The target is an EthD domain-containing protein from Microthrixaceae. Its site combines a strand available for backbone pairing with a largely hydrophobic patch bordered by loops.

Target sequence: MEKLVYLGWDASGGDGDALRDRLLGELAPALSAGGAVAVQVSVADGAVGGEGVFAFSSEGSPKDAVVSFWLEASADRAWAEALLAEAFATMHGYLVCESRPIVAPGPVQPGDRSAGASQITCIAARDDLTHAEFVARWQGEFCAAAIECQDTMAYVRNEVVRPLTDDAPDWWAIVEETFPLAALTDPEVFYDAVGDPERLAANQARLFEAVGELIDLSRVDARFYSEYRFDTDNRRVPR

Starting minibinder, 71 residues: RRYRVRVEDADTGRTVFDATLDPEELQDFLLEFLFYVFNGDDDDDRSYIIFIYDDDGRLVRFLRLTRRRRR

At the start, the binder's first helix lays L31, L34, F35 and F38 across the patch around target F208, while its fourth strand pairs with target A55 and S57. All structures here are predicted, and every verdict on binding is computed from them rather than measured. Each mutant carries substitutions in the binder and is compared with the current lead, initially the starting design.

The Q27W/L34I mutant's predicted affinity sinks below that of the current lead. Helix residue Q27 originally hydrogen bonds to the backbone of target G212, I215 and L217, and L34 rests against target F54, F56 and F208. The binder now sits differently, and neither replacement holds a contact. Tryptophan probably cannot reproduce the glutamine amide's bonding, though the branched isoleucine may also fit poorly.

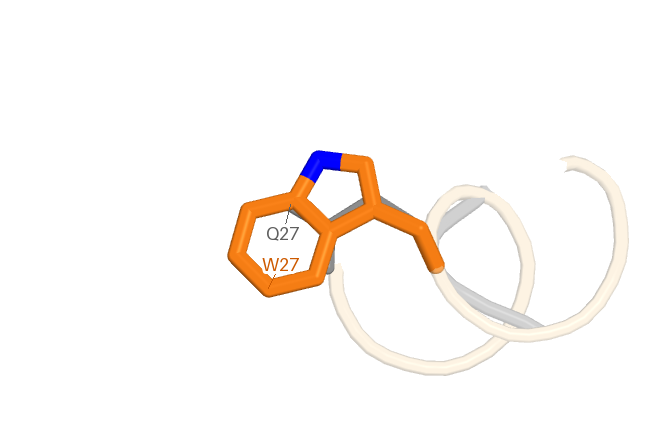
Q27W, with the old binder overlaid on the new pose, shows the old side chain in gray and the new in orange, while target residues, blue when drawn, are out of range. Throughout, dashed lines are the polar contacts of just the one model drawn; the text follows the consensus of the predictions, so the two can differ.

Following F35D/D45N, the binder is expected to bind more weakly. Helix position 35 still meets target F208 but loses target Q204, and the previously free loop position 45 grazes target E51 and G52. Binder N39 gains contact with target F208, and binder R69 forms a salt bridge with target E51. The cost of placing a carboxylate against an aromatic patch plausibly outweighs these gains.

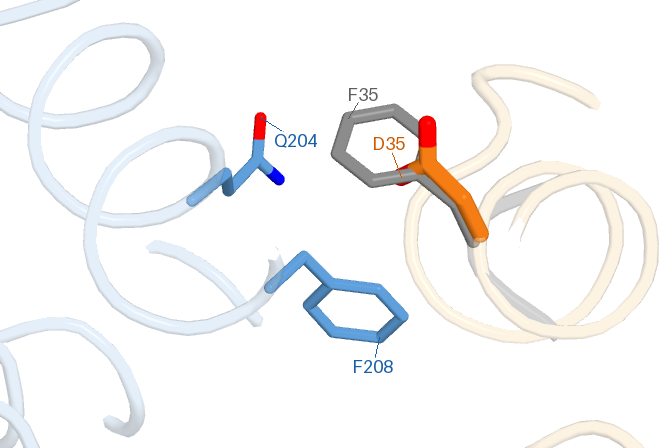
F35D is shown with target Q204 and F208.

E24W/R67K pushes modelled binding downward. The helix gives up the salt bridge from E24 to target R126, and strand position 67 loses its faint contact with target G52 and V53. Neither new residue engages the target in the altered pose. The missing charge pair is a possible cause, but the two effects cannot be separated.

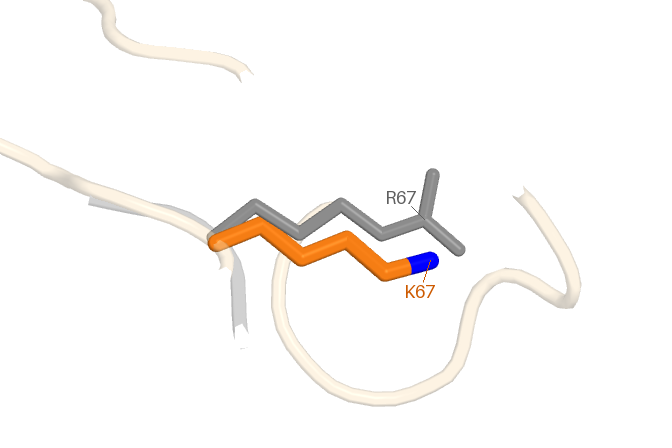
R67K appears with the old binder laid onto the new pose and no target residue near enough to draw.

For predicted binding, R61Q/L63A is highly detrimental. Both original strand residues lie against target S58 and S218, with R61 also bonding to the latter's backbone and L63 reaching target F56. In the rearranged complex, Q61 only brushes target C97 and A63 has no stable partner. Any relief of repulsion between binder R61 and target R219 apparently fails to repay the lost contacts.

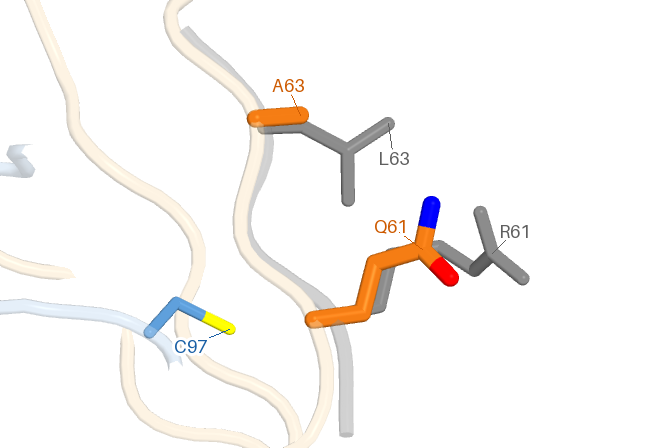
L63A and R61Q are shown with target C97, the old binder superimposed on the new pose.

The R61M/R68K mutant's computed affinity falls below the current lead's. The binder again shifts, leaving M61 skimming target C97, while loop position 68 lets go of target L184 and T185. Two setbacks involving R61 suggest that its long, hydrogen-bonding side chain is useful, although neither tests it alone.

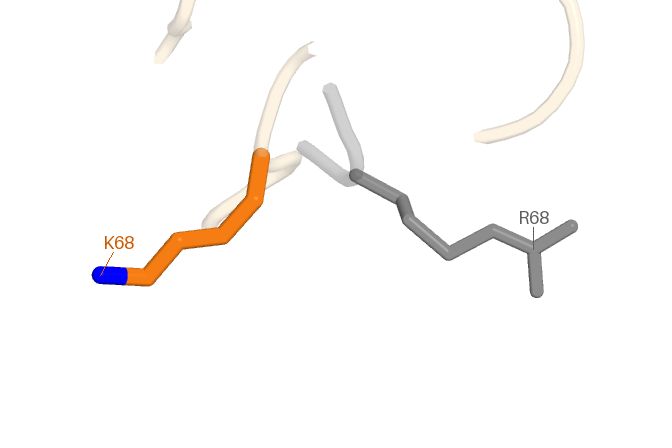
R68K is viewed with the old binder placed on the new pose and no target residue in drawing range.

Following L30F/L63R, the binder is predicted to hold the target more weakly. Helix residue L30 normally nestles against target L217 and S218, near where L63 covers target F56 through S58. Both positions disengage as the pose changes. A bulkier ring and a long, charged side chain may be hard to accommodate here, especially near the positive target R219.

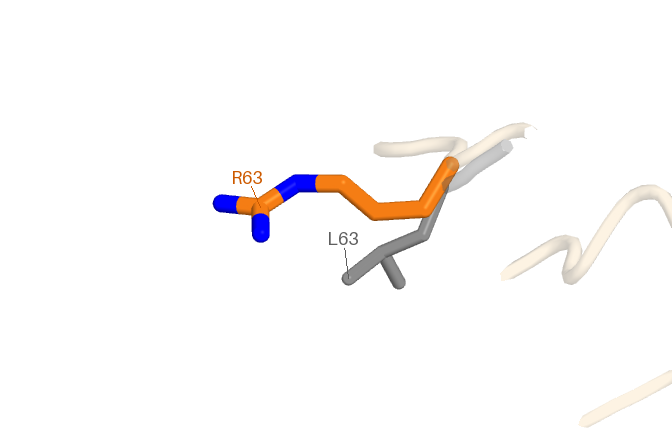
L63R is shown with the old binder aligned to the new pose, without target residues close enough to include.

Q27W/D45K drives predicted binding down. Loop position 45 has no lasting contact before or after, whereas position 27 again loses its hydrogen bonds to the target backbone in a different pose. Seeing this with two different companion substitutions strengthens the inference that glutamine helps anchor the helix.

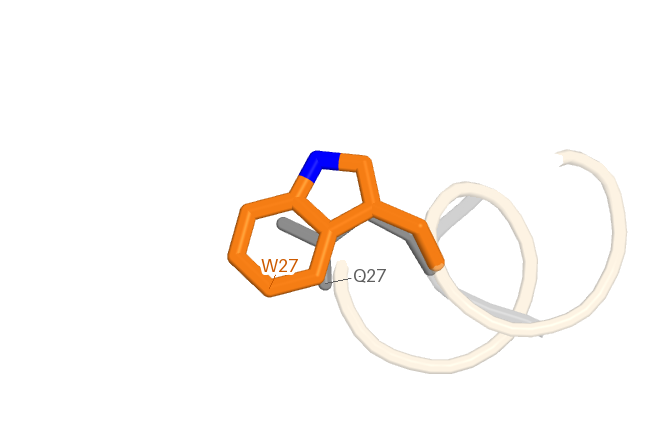
Q27W is pictured with the old binder overlaid on the new pose and no target residue nearby to draw.

For modelled binding, T66K/R71P is severely detrimental. In the current lead, strand residue T66 pairs backbone to backbone with target A55, and terminal R71 hydrogen bonds to target T185. The mutant cannot be placed reliably, so there are no new contacts to explain the result. Threonine's preference for strands may matter, as may proline's inability to donate a hydrogen bond.

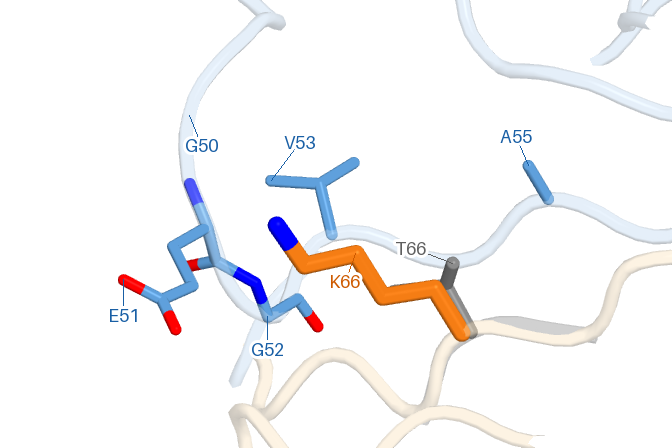
T66K, laid onto the earlier pose, is shown with target G50, E51, G52, V53 and A55.

The N39E/R71W mutant's expected affinity drops far below that of the current lead. Helix residue N39 hydrogen bonds to target Y191 and touches target Q204, and replacing it along with R71, the partner of target T185, leaves the pose uncertain. A small neutral amide may suit this spot better than a longer, charged glutamate, but either substitution could be responsible.

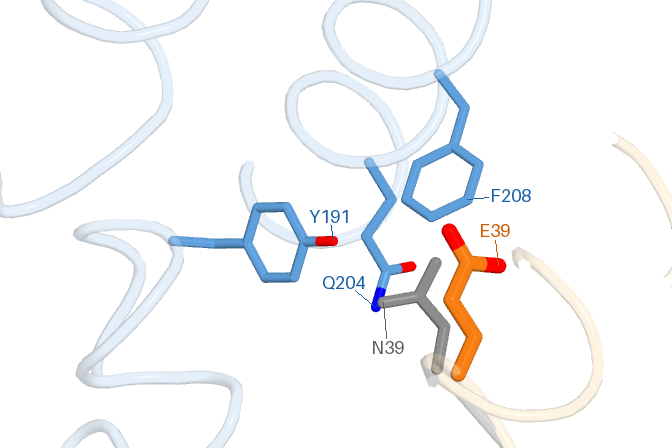
N39E is mapped onto the earlier pose beside target Y191, Q204 and F208.

Following N39L/R64H, predicted binding is much weaker. Leucine lacks the amide that bonds to target Y191. On the strand, R64 pairs with the backbone of target S57 and also bonds to that of target G60. No trustworthy pose emerges to show what survives, but the result is consistent with a role for asparagine at binder position 39.

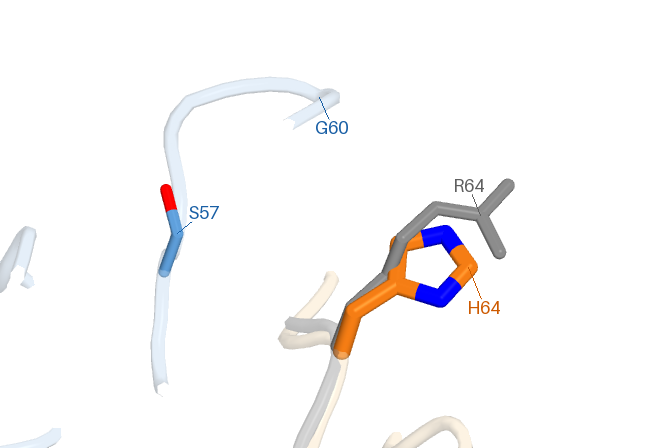
R64H is set on the earlier pose with target S57 and G60.

D45E/L65R pushes computed binding downward. Loop position 45 remains unengaged, while strand position 65 leaves target F54 and F56 as the binder repositions. Those aromatic rings probably favor a compact hydrocarbon neighbor over a charged one.

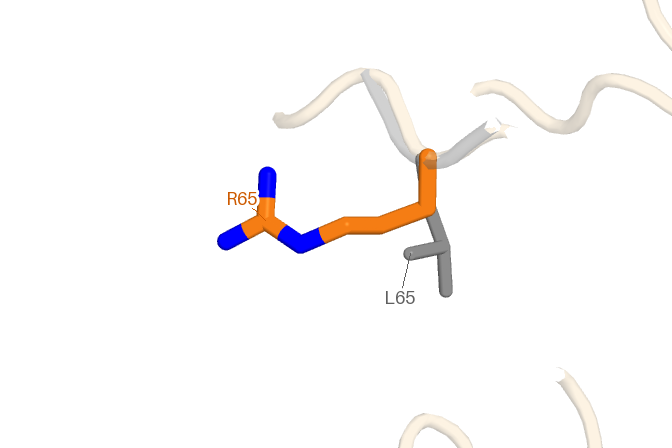
L65R appears with the old binder fitted to the new pose and no target residue within drawing distance.

For predicted binding, F35M/F62P is beneficial. On the helix, M35 keeps contact with target F208 but not target Q204. On the strand, position 62 trades packing against target G60 for a light touch on target S57 and S58, and elsewhere binder R1 gains a salt bridge to target D127. Flexible methionine preserves the nonpolar character that aspartate removes, and proline may stiffen the backbone, though the contacts do not reveal which helps. This mutant becomes the current lead.

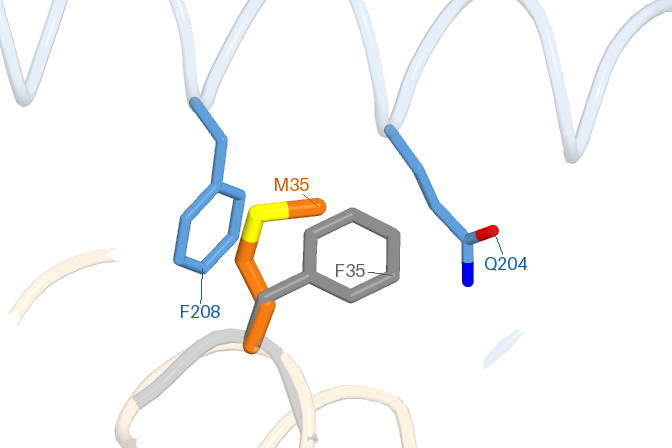
F35M is shown beside target Q204 and F208.

The Q27F/F38S mutant's predicted affinity sinks far below the current lead's, and its placement is unresolved. Phenylalanine cannot supply the side-chain hydrogen bonds from Q27 to the target backbone. Serine is likely too small and polar to replace helix residue F38 among target F54, F190, Y191 and F208. Either loss could destabilize the interface.

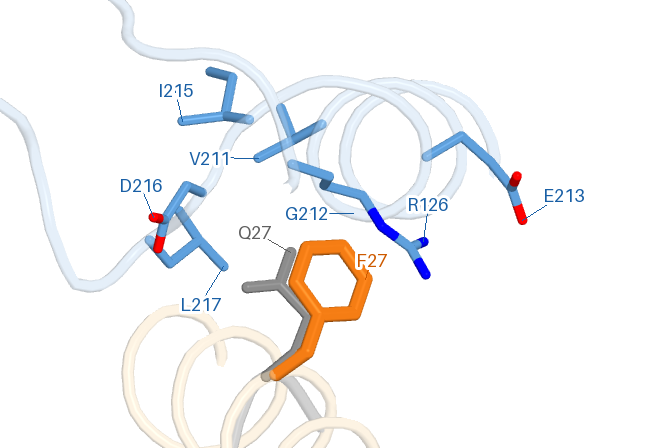
Q27F, on the earlier pose, is shown with target residues including G212, I215 and L217.

Following L34Y/L63N, the binder is expected to bind about as strongly as before. Y34 keeps target F56, leaves target F54 and F208, and both contacts target L217 and bonds to its backbone. N63 retains target S58 but loses target F56 and S218. Binder I52 now reaches target S218, while binder R64 and L65 lose target G60 and F54, respectively. Gains and losses seem to cancel, and neither substitution is kept.

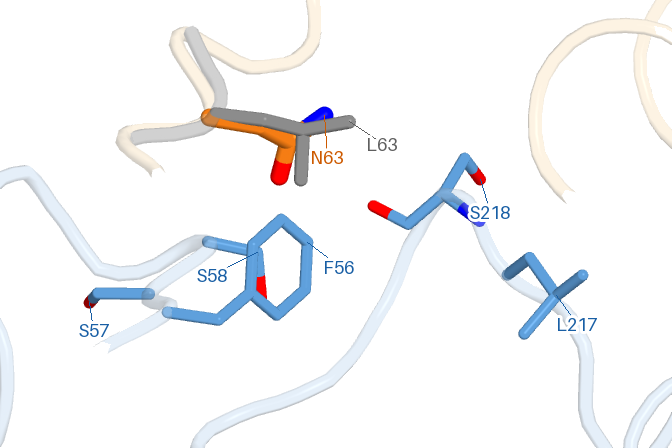
L63N is shown with target F56, S57, S58, L217 and S218.

R64I/R70P pushes predicted binding upward. I64 preserves the backbone pairing with target S57 while giving up the bond to target G60. In the tail, R70 only grazes target T185, whereas P70 settles against target V53 and T185. Binder L65 loses target F54. Isoleucine's strand preference and proline's compact, rigid ring may each contribute, and both substitutions are kept.

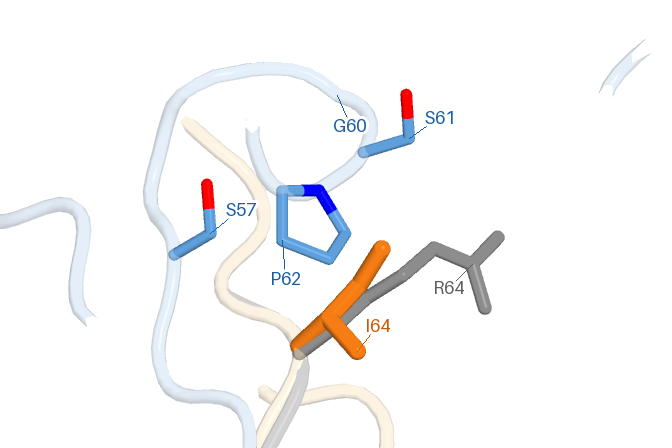
R64I is shown with target S57, G60, S61 and P62.

The best design overall is F35M/F62P/R64I/R70P, which has a confidently modelled interface and is predicted to bind far better than the start.

Final sequence: RRYRVRVEDADTGRTVFDATLDPEELQDFLLEFLMYVFNGDDDDDRSYIIFIYDDDGRLVRPLILTRRRPR

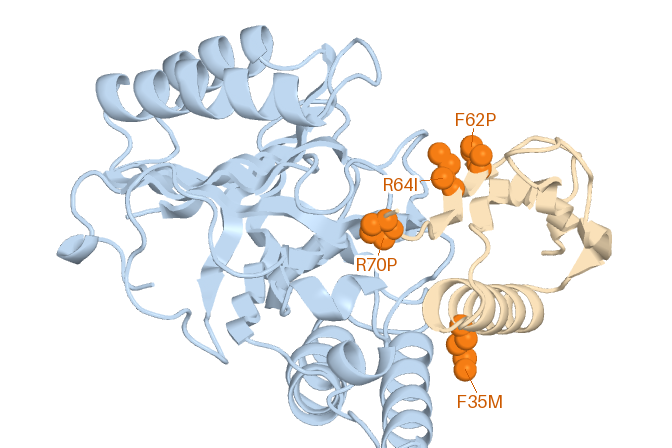
The final complex shows the target in pale blue and the binder in pale orange, with side chains that differ from the start as orange spheres.

Because the substitutions come in pairs, lessons about single positions remain inferences. The predictions favor a hydrophobic helix face, with binder L30, L31, L34, M35 and F38 covering the patch around target F54, F208 and L217. Neutral amides flank it: binder Q27 bonds to the target backbone, and binder N39 to target Y191. They also favor strand-forming residues at binder positions 64 and 66 to pair with target S57 and A55, a nonpolar residue at 65 against target F56, and arginine at 61. Prolines at binder positions 62 and 70 accompany the gains, and leucine suits 63, although asparagine is tolerated alongside L34Y. The changes to avoid are aromatic rings at binder position 27, charges at 35, 63 or 65, a small polar residue at 38, and loss of the amide at 39.